# Reading an antibody interface on CsgE

How does an antibody hold a surface that offers backbone hydrogen bonds, positive charge and aromatic rings side by side? Each calls for different chemistry, and a polar group that gives up water needs a partner in return. That is the problem at this site on CsgE, the curli production assembly/transport protein from Salinibacter ruber.

Target sequence: MKKGISVAGLIIDRTHSVIGRDFQDAFNDHWTEPEGVSSFTIRIDEQPLPQFGSKIQVSVEGTTLFQAQLRPEYQRIRKAARQAAARTRYYLQEFYEPREVY

Starting antibody Fv: VH: QVQLVQSGAEVAKPGTSVKLSCKASGYTFTSYFMQWVKQRPGQGLEWIGTIIPNNGNTGYAQKFQGKATLTADKSSKTVYMHLSSLASEDSAVYYCARPSSDYASSMDYWGQGTSVTVSS VL: DIVMTQSHLSMSTSLGDPVSITCKASQDIIDILAWYQQKPGQSPRRLIYSADLRDIGVPDRFTGSGAGTDFTFTISSVQAEDLAVYYCQQYLSFPTTFGGGTKLEIK

All structures and changes in binding described here are predicted by computation, and none is measured. Numbering runs sequentially along each chain. Antibody residues are marked VH or VL, and unmarked residues belong to the target.

In the starting model, VH meets the target strand from Thr63 to Gln67 and the rings of Tyr91 and Phe95. VL lies along the helix bearing Arg76, Lys79, Arg82, Gln83 and Tyr90. Each candidate is made from the best design so far, called the reference, and compared with it.

## The heavy-chain loops and their light-chain neighbours

What happens when VH T50Q + S100Q puts glutamine into both CDR-H2 and CDR-H3?

Prediction: Computed binding goes down, and the starting design remains the reference. VH Thr50 rests against Phe95, while VH Ser100 has no consistent partner on the target. A longer polar side chain may fit poorly beside that ring, but the candidate cannot be placed reliably, and neither change is tested alone.

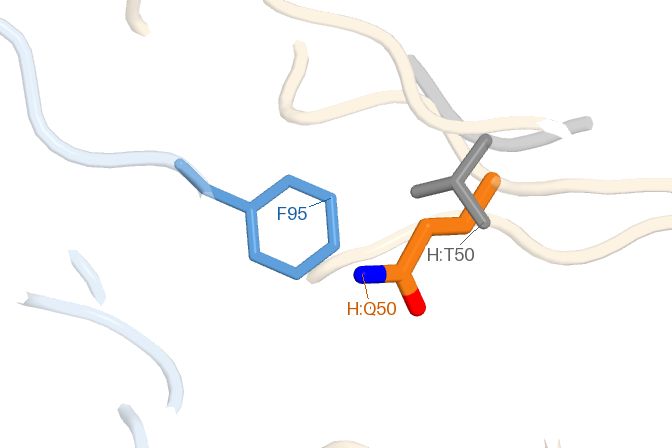
VH T50Q beside target Phe95, with the old side chain in gray, the new one in orange and the target in blue. Each close-up shows one of several predicted models, with close polar atoms joined by dashes; some don't hold up in repeat predictions, and the text doesn't count them.

How does VH D102T + VL L53Q fare, removing a charge from CDR-H3 and making CDR-L2 more polar?

Prediction: It scores below the reference and is set aside. VH Asp102 only grazes Phe66, Gln67 and Ala68, and VL Leu53 lies against Arg76. Leucine can cover the hydrocarbon stem of an arginine, which glutamine may do less well. With no trustworthy model of the new complex, that remains a guess.

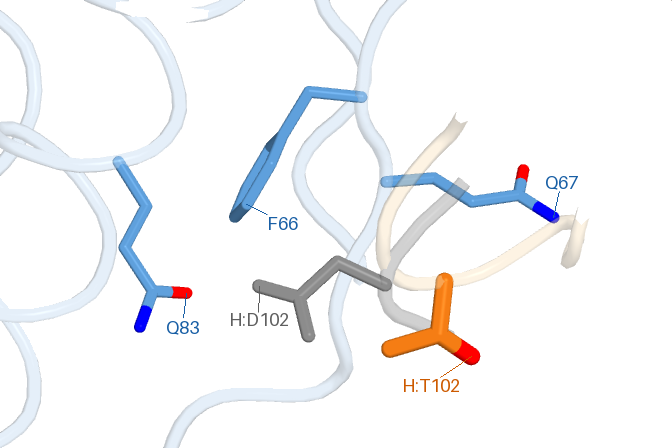
VH D102T with target Phe66, Gln67 and Gln83.

What should we expect of VH P99E + VL F94A, which adds an acid to CDR-H3 and takes a ring from CDR-L3?

Prediction: The pair is predicted to stabilize the complex, and both changes enter the reference. VH Pro99 has no lasting target contact, whereas VH Glu99 forms a salt bridge with Arg87. VL Phe94 lies against Glu94 and Phe95, while the smaller VL Ala94 meets Tyr90 and Glu94. VH Asp102 also gains a hydrogen bond to Gln67. The new charge pair is an appealing explanation, but its share cannot be separated from the alanine's.

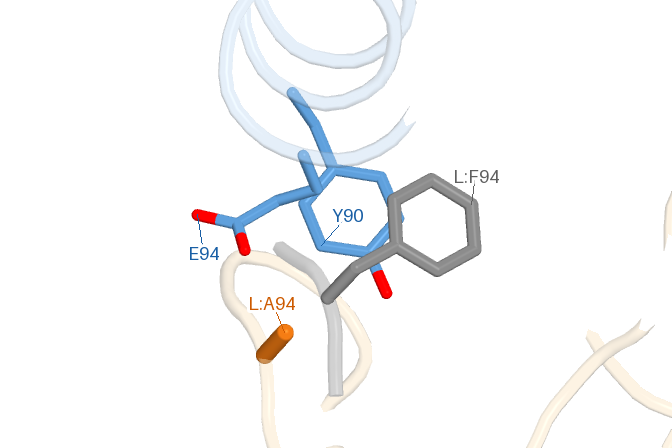
VL F94A with target Tyr90 and Glu94, the old binder superimposed on the new pose.

## CDR-L1 and the fringes of the contact

Does lengthening a CDR-L1 acid by one methylene, in VL D31E, matter?

Prediction: Computed binding is essentially unchanged, so the reference keeps aspartate. Here VL Asp31 forms a salt bridge with Arg82 and a hydrogen bond with Gln83. Glutamate keeps the bridge and exchanges the hydrogen bond for packing against Lys79, apparently an even trade.

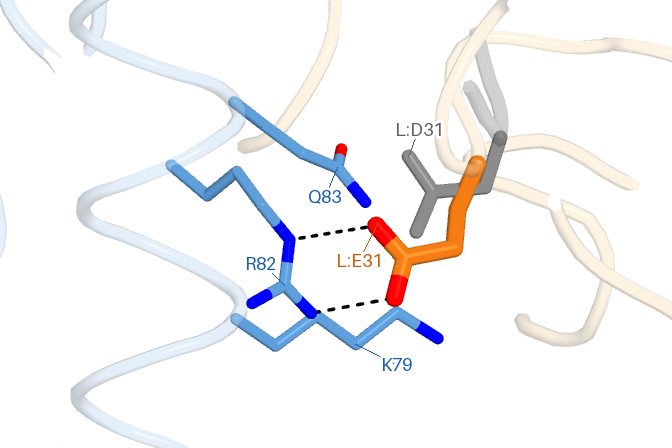
VL D31E with target Lys79, Arg82 and Gln83.

What follows from turning a CDR-H2 amide into an acid with VH N54D?

Prediction: The candidate scores about level with the reference and is not kept. VH Asn54 merely brushes Gly62 in the reference, and aspartate finds no regular partner. A charge with nothing to pair with probably stays in water and contributes little.

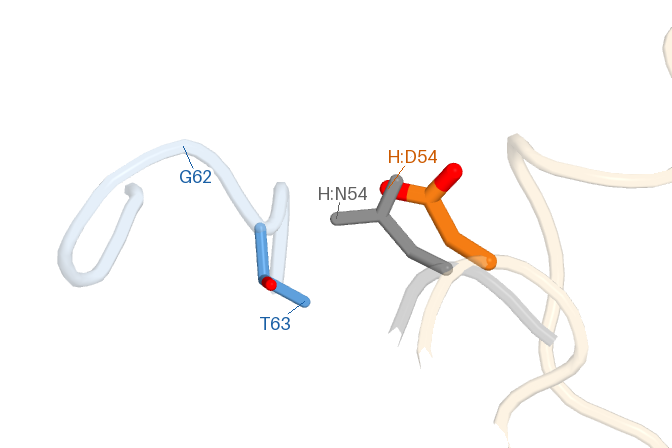
VH N54D near target Gly62 and Thr63.

Suppose VH S105G removes a side chain from CDR-H3 altogether. What then?

Prediction: Computed binding goes up, and the glycine is carried forward. VH Ser105 makes no persistent target contact, and VH Gly105 only skims Arg87. Meanwhile, VL Asp31 loses its salt bridge with Arg82. These contacts do not explain the gain. Glycine allows backbone angles that serine disfavors, so the loop may settle more comfortably.

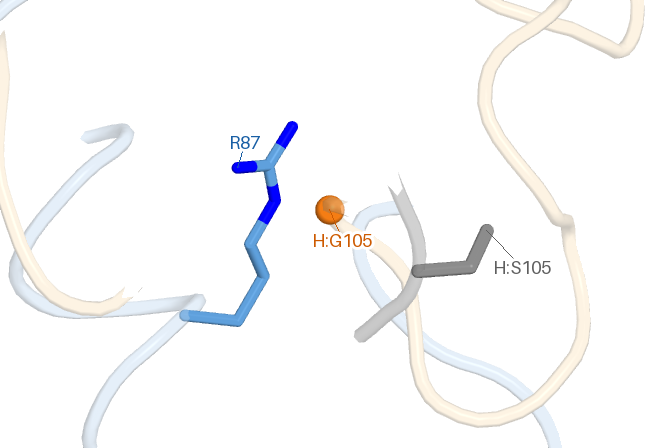
VH S105G beside target Arg87.

How does VL D31E fare when made on this reference?

Prediction: It outperforms the reference in silico and replaces it. In this background, VL Asp31 pairs with Lys79 and hydrogen-bonds to Gln83. VL Glu31 lies along Lys79 and reaches Arg82, restoring that salt bridge. The extra length plausibly helps now because aspartate no longer makes this bridge, as it does in the earlier comparison. A change's value can depend on a residue in the other chain.

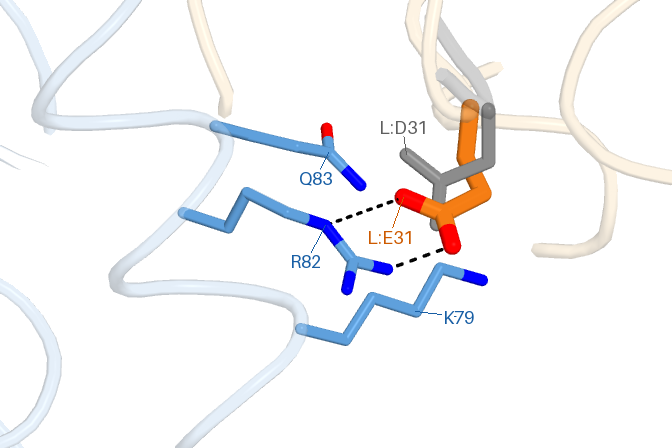
VL D31E among target Lys79, Arg82 and Gln83.

## Around Gln83 and the aromatic patch

What comes of VH N57K + VL S50P, a lysine in CDR-H2 with a proline in CDR-L2?

Prediction: Computed binding falls sharply, and the reference stands. VH Asn57 hydrogen-bonds to the backbone of Phe95, whereas lysine lies against Glu97 and forms a salt bridge with it. VL Ser50 makes a backbone hydrogen bond to Lys79 and also hydrogen-bonds to Gln83. Proline, with neither an amide hydrogen nor a hydroxyl, simply rests on Gln83. The hydrogen bond from VH Asp102 to Gln67 and the bridge from VL Glu31 to Arg82 disappear too. These losses seem to outweigh the new charge pair, though neither change can be blamed alone.

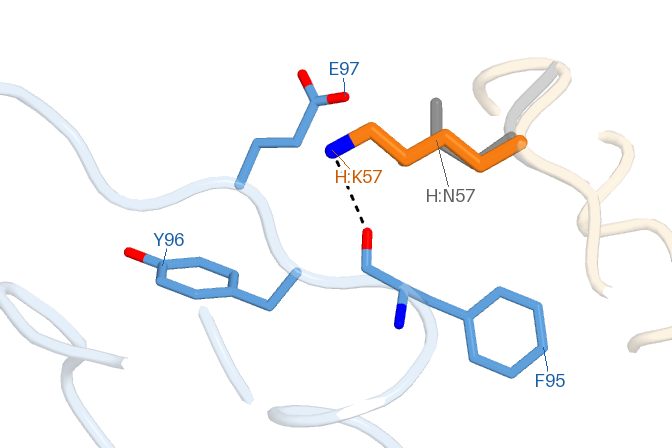
VH N57K with target Phe95, Tyr96 and Glu97.

And if VH F33V + VL S50D shrinks a CDR-H1 side chain while giving CDR-L2 another acid?

Prediction: This candidate scores far below the reference and is dropped. VH Phe33 sits against Thr63 and Tyr91, which valine may be too short to span. Aspartate at VL 50 might seem suited to nearby Lys79, but it lacks the serine hydroxyl and could disturb the hydrogen bond to Gln83. The modelled placement is too uncertain to check either idea.

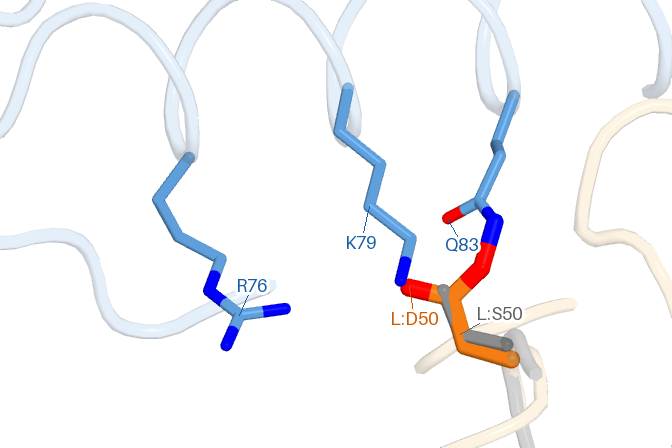
VL S50D with target Arg76, Lys79 and Gln83.

Does an extra methyl group in CDR-L3, from VL S93T, make a difference?

Prediction: Computed binding holds about steady, and serine stays. Both side chains have only glancing contact with Tyr90, so the methyl probably buries little additional surface.

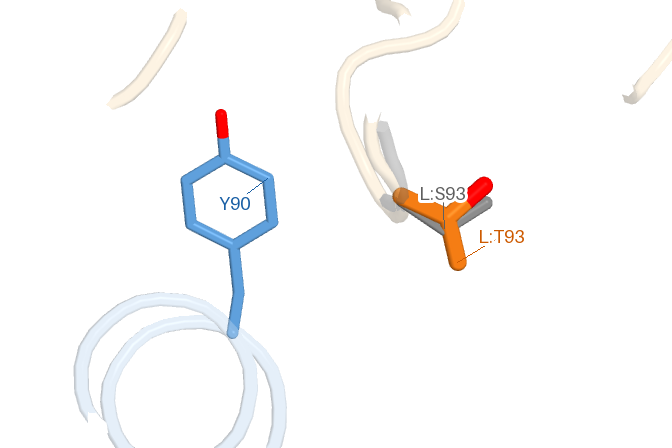
VL S93T beside target Tyr90.

What does VH I52L do, moving a branch point in CDR-H2 while keeping the same atoms?

Prediction: It is predicted to destabilize the complex, so isoleucine is retained. VH Ile52 nestles against Tyr91 and Phe95, but leucine only grazes Thr63 and Tyr91. The effects spread: VH Phe33 shifts from Thr63 to Phe95, VL Ala94 leaves Glu94, and VL Asp28 replaces VL Glu31 as the partner of Arg82. Shape appears to matter here even when size and hydrophobicity are conserved.

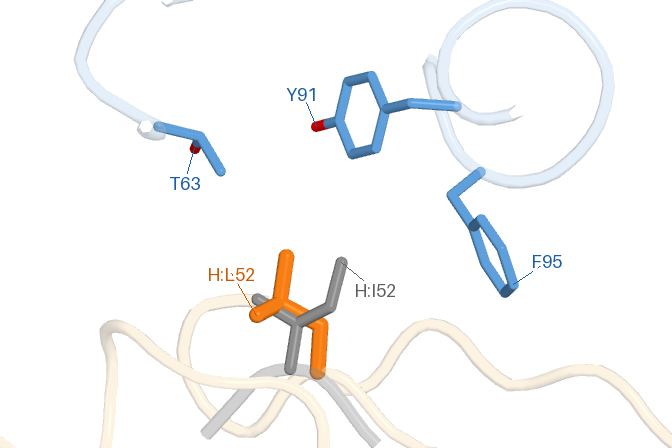
VH I52L with target Thr63, Tyr91 and Phe95.

How about VH T50M, which gives CDR-H2 a longer, nonpolar side chain?

Prediction: The candidate underperforms in silico, and the reference is unchanged. Threonine and methionine both lie against Phe95, so the contacts leave the loss unexplained. The earlier candidate with glutamine here also scores lower, albeit with a second change. Both results fit a position with limited room.

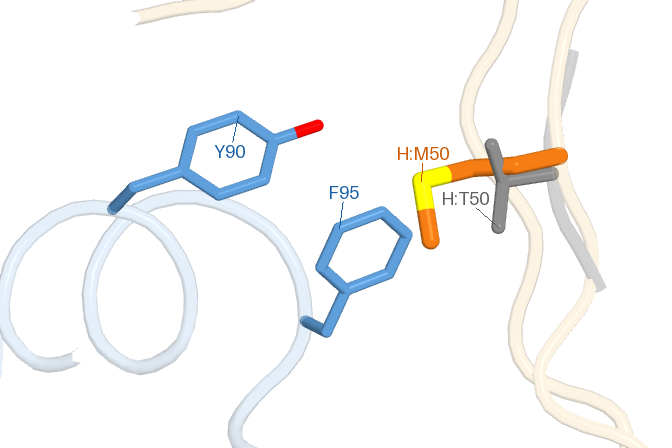
VH T50M with target Tyr90 and Phe95.

## The strand edge and Arg82

Where does VH S101E + VL E31K lead, adding an acid to CDR-H3 and reversing a charge in CDR-L1?

Prediction: Computed binding goes down steeply, and neither change is kept. VH Ser101 lies against Gln67, pairing backbone to backbone with it and adding a further hydrogen bond. VL Glu31 contacts Lys79 and bridges to Arg82. Lysine among those positive residues would plausibly be repelled, and glutamate may be costly to bury at the strand. No dependable structure emerges to distinguish these possibilities.

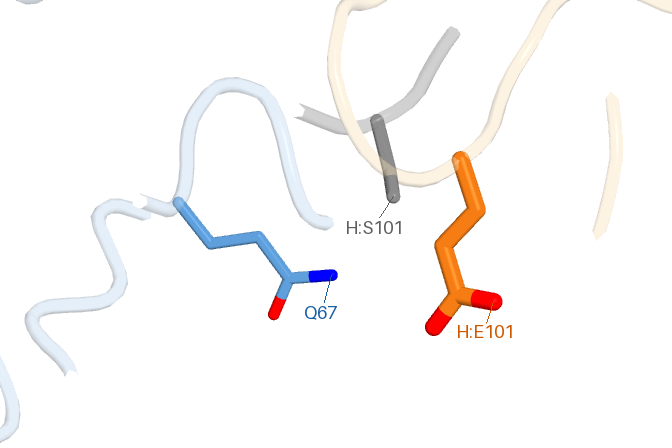
VH S101E beside target Gln67.

What if the same CDR-H3 position takes a branched hydrocarbon, in VH S101I?

Prediction: This candidate scores above the reference and takes its place. VH Ile101 gives up serine's extra hydrogen bond but keeps the backbone pairing and packing with Gln67, and it adds contact with Phe66. VH Asp102 now also leans on Gln67. Isoleucine favors extended backbones and can cover an aromatic ring, which probably explains the gain. It comes despite the loss of the bridge from VL Glu31 to Arg82.

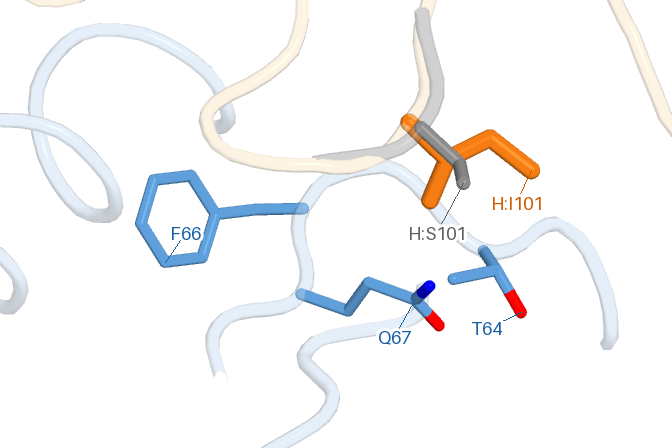
VH S101I with target Thr64, Phe66 and Gln67.

What is the effect of VL I30T, a smaller and more polar side chain in CDR-L1?

Prediction: The candidate roughly ties with the reference in silico and is not adopted. Either residue rests against Arg82. VL Glu31 regains its bridge to Arg82 and touches Gln83, and VL Ser50 recovers a backbone hydrogen bond to Lys79, while VL Tyr91 loses its backbone hydrogen bond to Arg87. Added contacts need not mean stronger predicted binding.

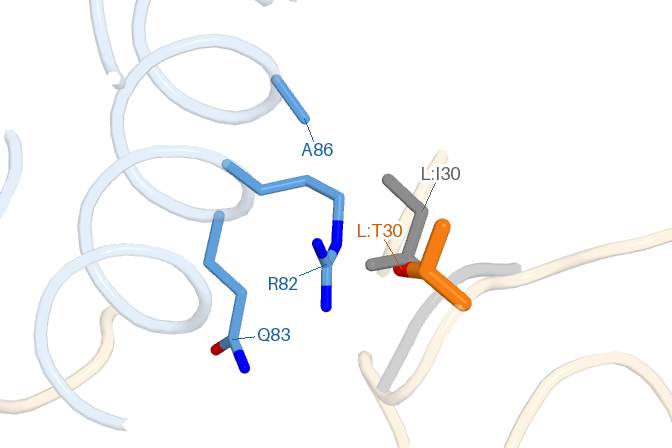
VL I30T with target Arg82, Gln83 and Ala86.

## The whole interface

The best design overall carries VH P99E + S101I + S105G and VL D31E + F94A. It scores far above the starting antibody, and its interface is modelled with confidence.

Final sequence: VH: QVQLVQSGAEVAKPGTSVKLSCKASGYTFTSYFMQWVKQRPGQGLEWIGTIIPNNGNTGYAQKFQGKATLTADKSSKTVYMHLSSLASEDSAVYYCARESIDYAGSMDYWGQGTSVTVSS VL: DIVMTQSHLSMSTSLGDPVSITCKASQDIIEILAWYQQKPGQSPRRLIYSADLRDIGVPDRFTGSGAGTDFTFTISSVQAEDLAVYYCQQYLSAPTTFGGGTKLEIK

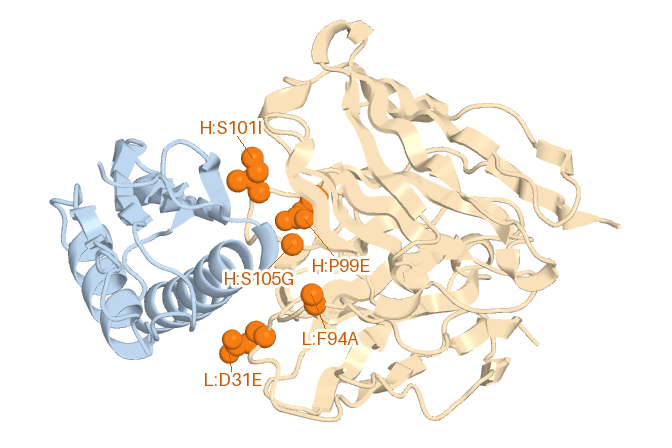
The final complex, with the target in pale blue, the antibody in pale orange and the side chains that differ from the start as orange spheres.

So what does this target want? At the strand, the predictions favor backbone pairing to Gln67 through VH Ile101 and VH Tyr103, with their hydrophobic side chains covering Phe66, and a glycine nearby at VH 105. Around Tyr91 and Phe95, they favor a particular fit: isoleucine at VH 52, compact threonine at VH 50 and, less certainly, the ring of VH Phe33.

Along the basic face of the helix, they favor acids. In the final model VH Glu99 pairs with Arg87, VL Asp28 with Arg82 and VL Asp52 with Arg76, while VL Glu31 lies against Lys79 and the small, polar VL Ser50 hydrogen-bonds to Gln83. Several charge partners switch between models, so the acidic surface is a safer lesson than any individual bridge. VH Glu99 and VL Ala94 are supported only as a pair.

The predictions argue against longer side chains at VH 50 and leucine at VH 52. On the evidence of paired changes, they also discourage proline or aspartate at VL 50, valine at VH 33 and lysine at VL 31. Conservative swaps at the fringe, at VH 54 or VL 93, are expected to do little.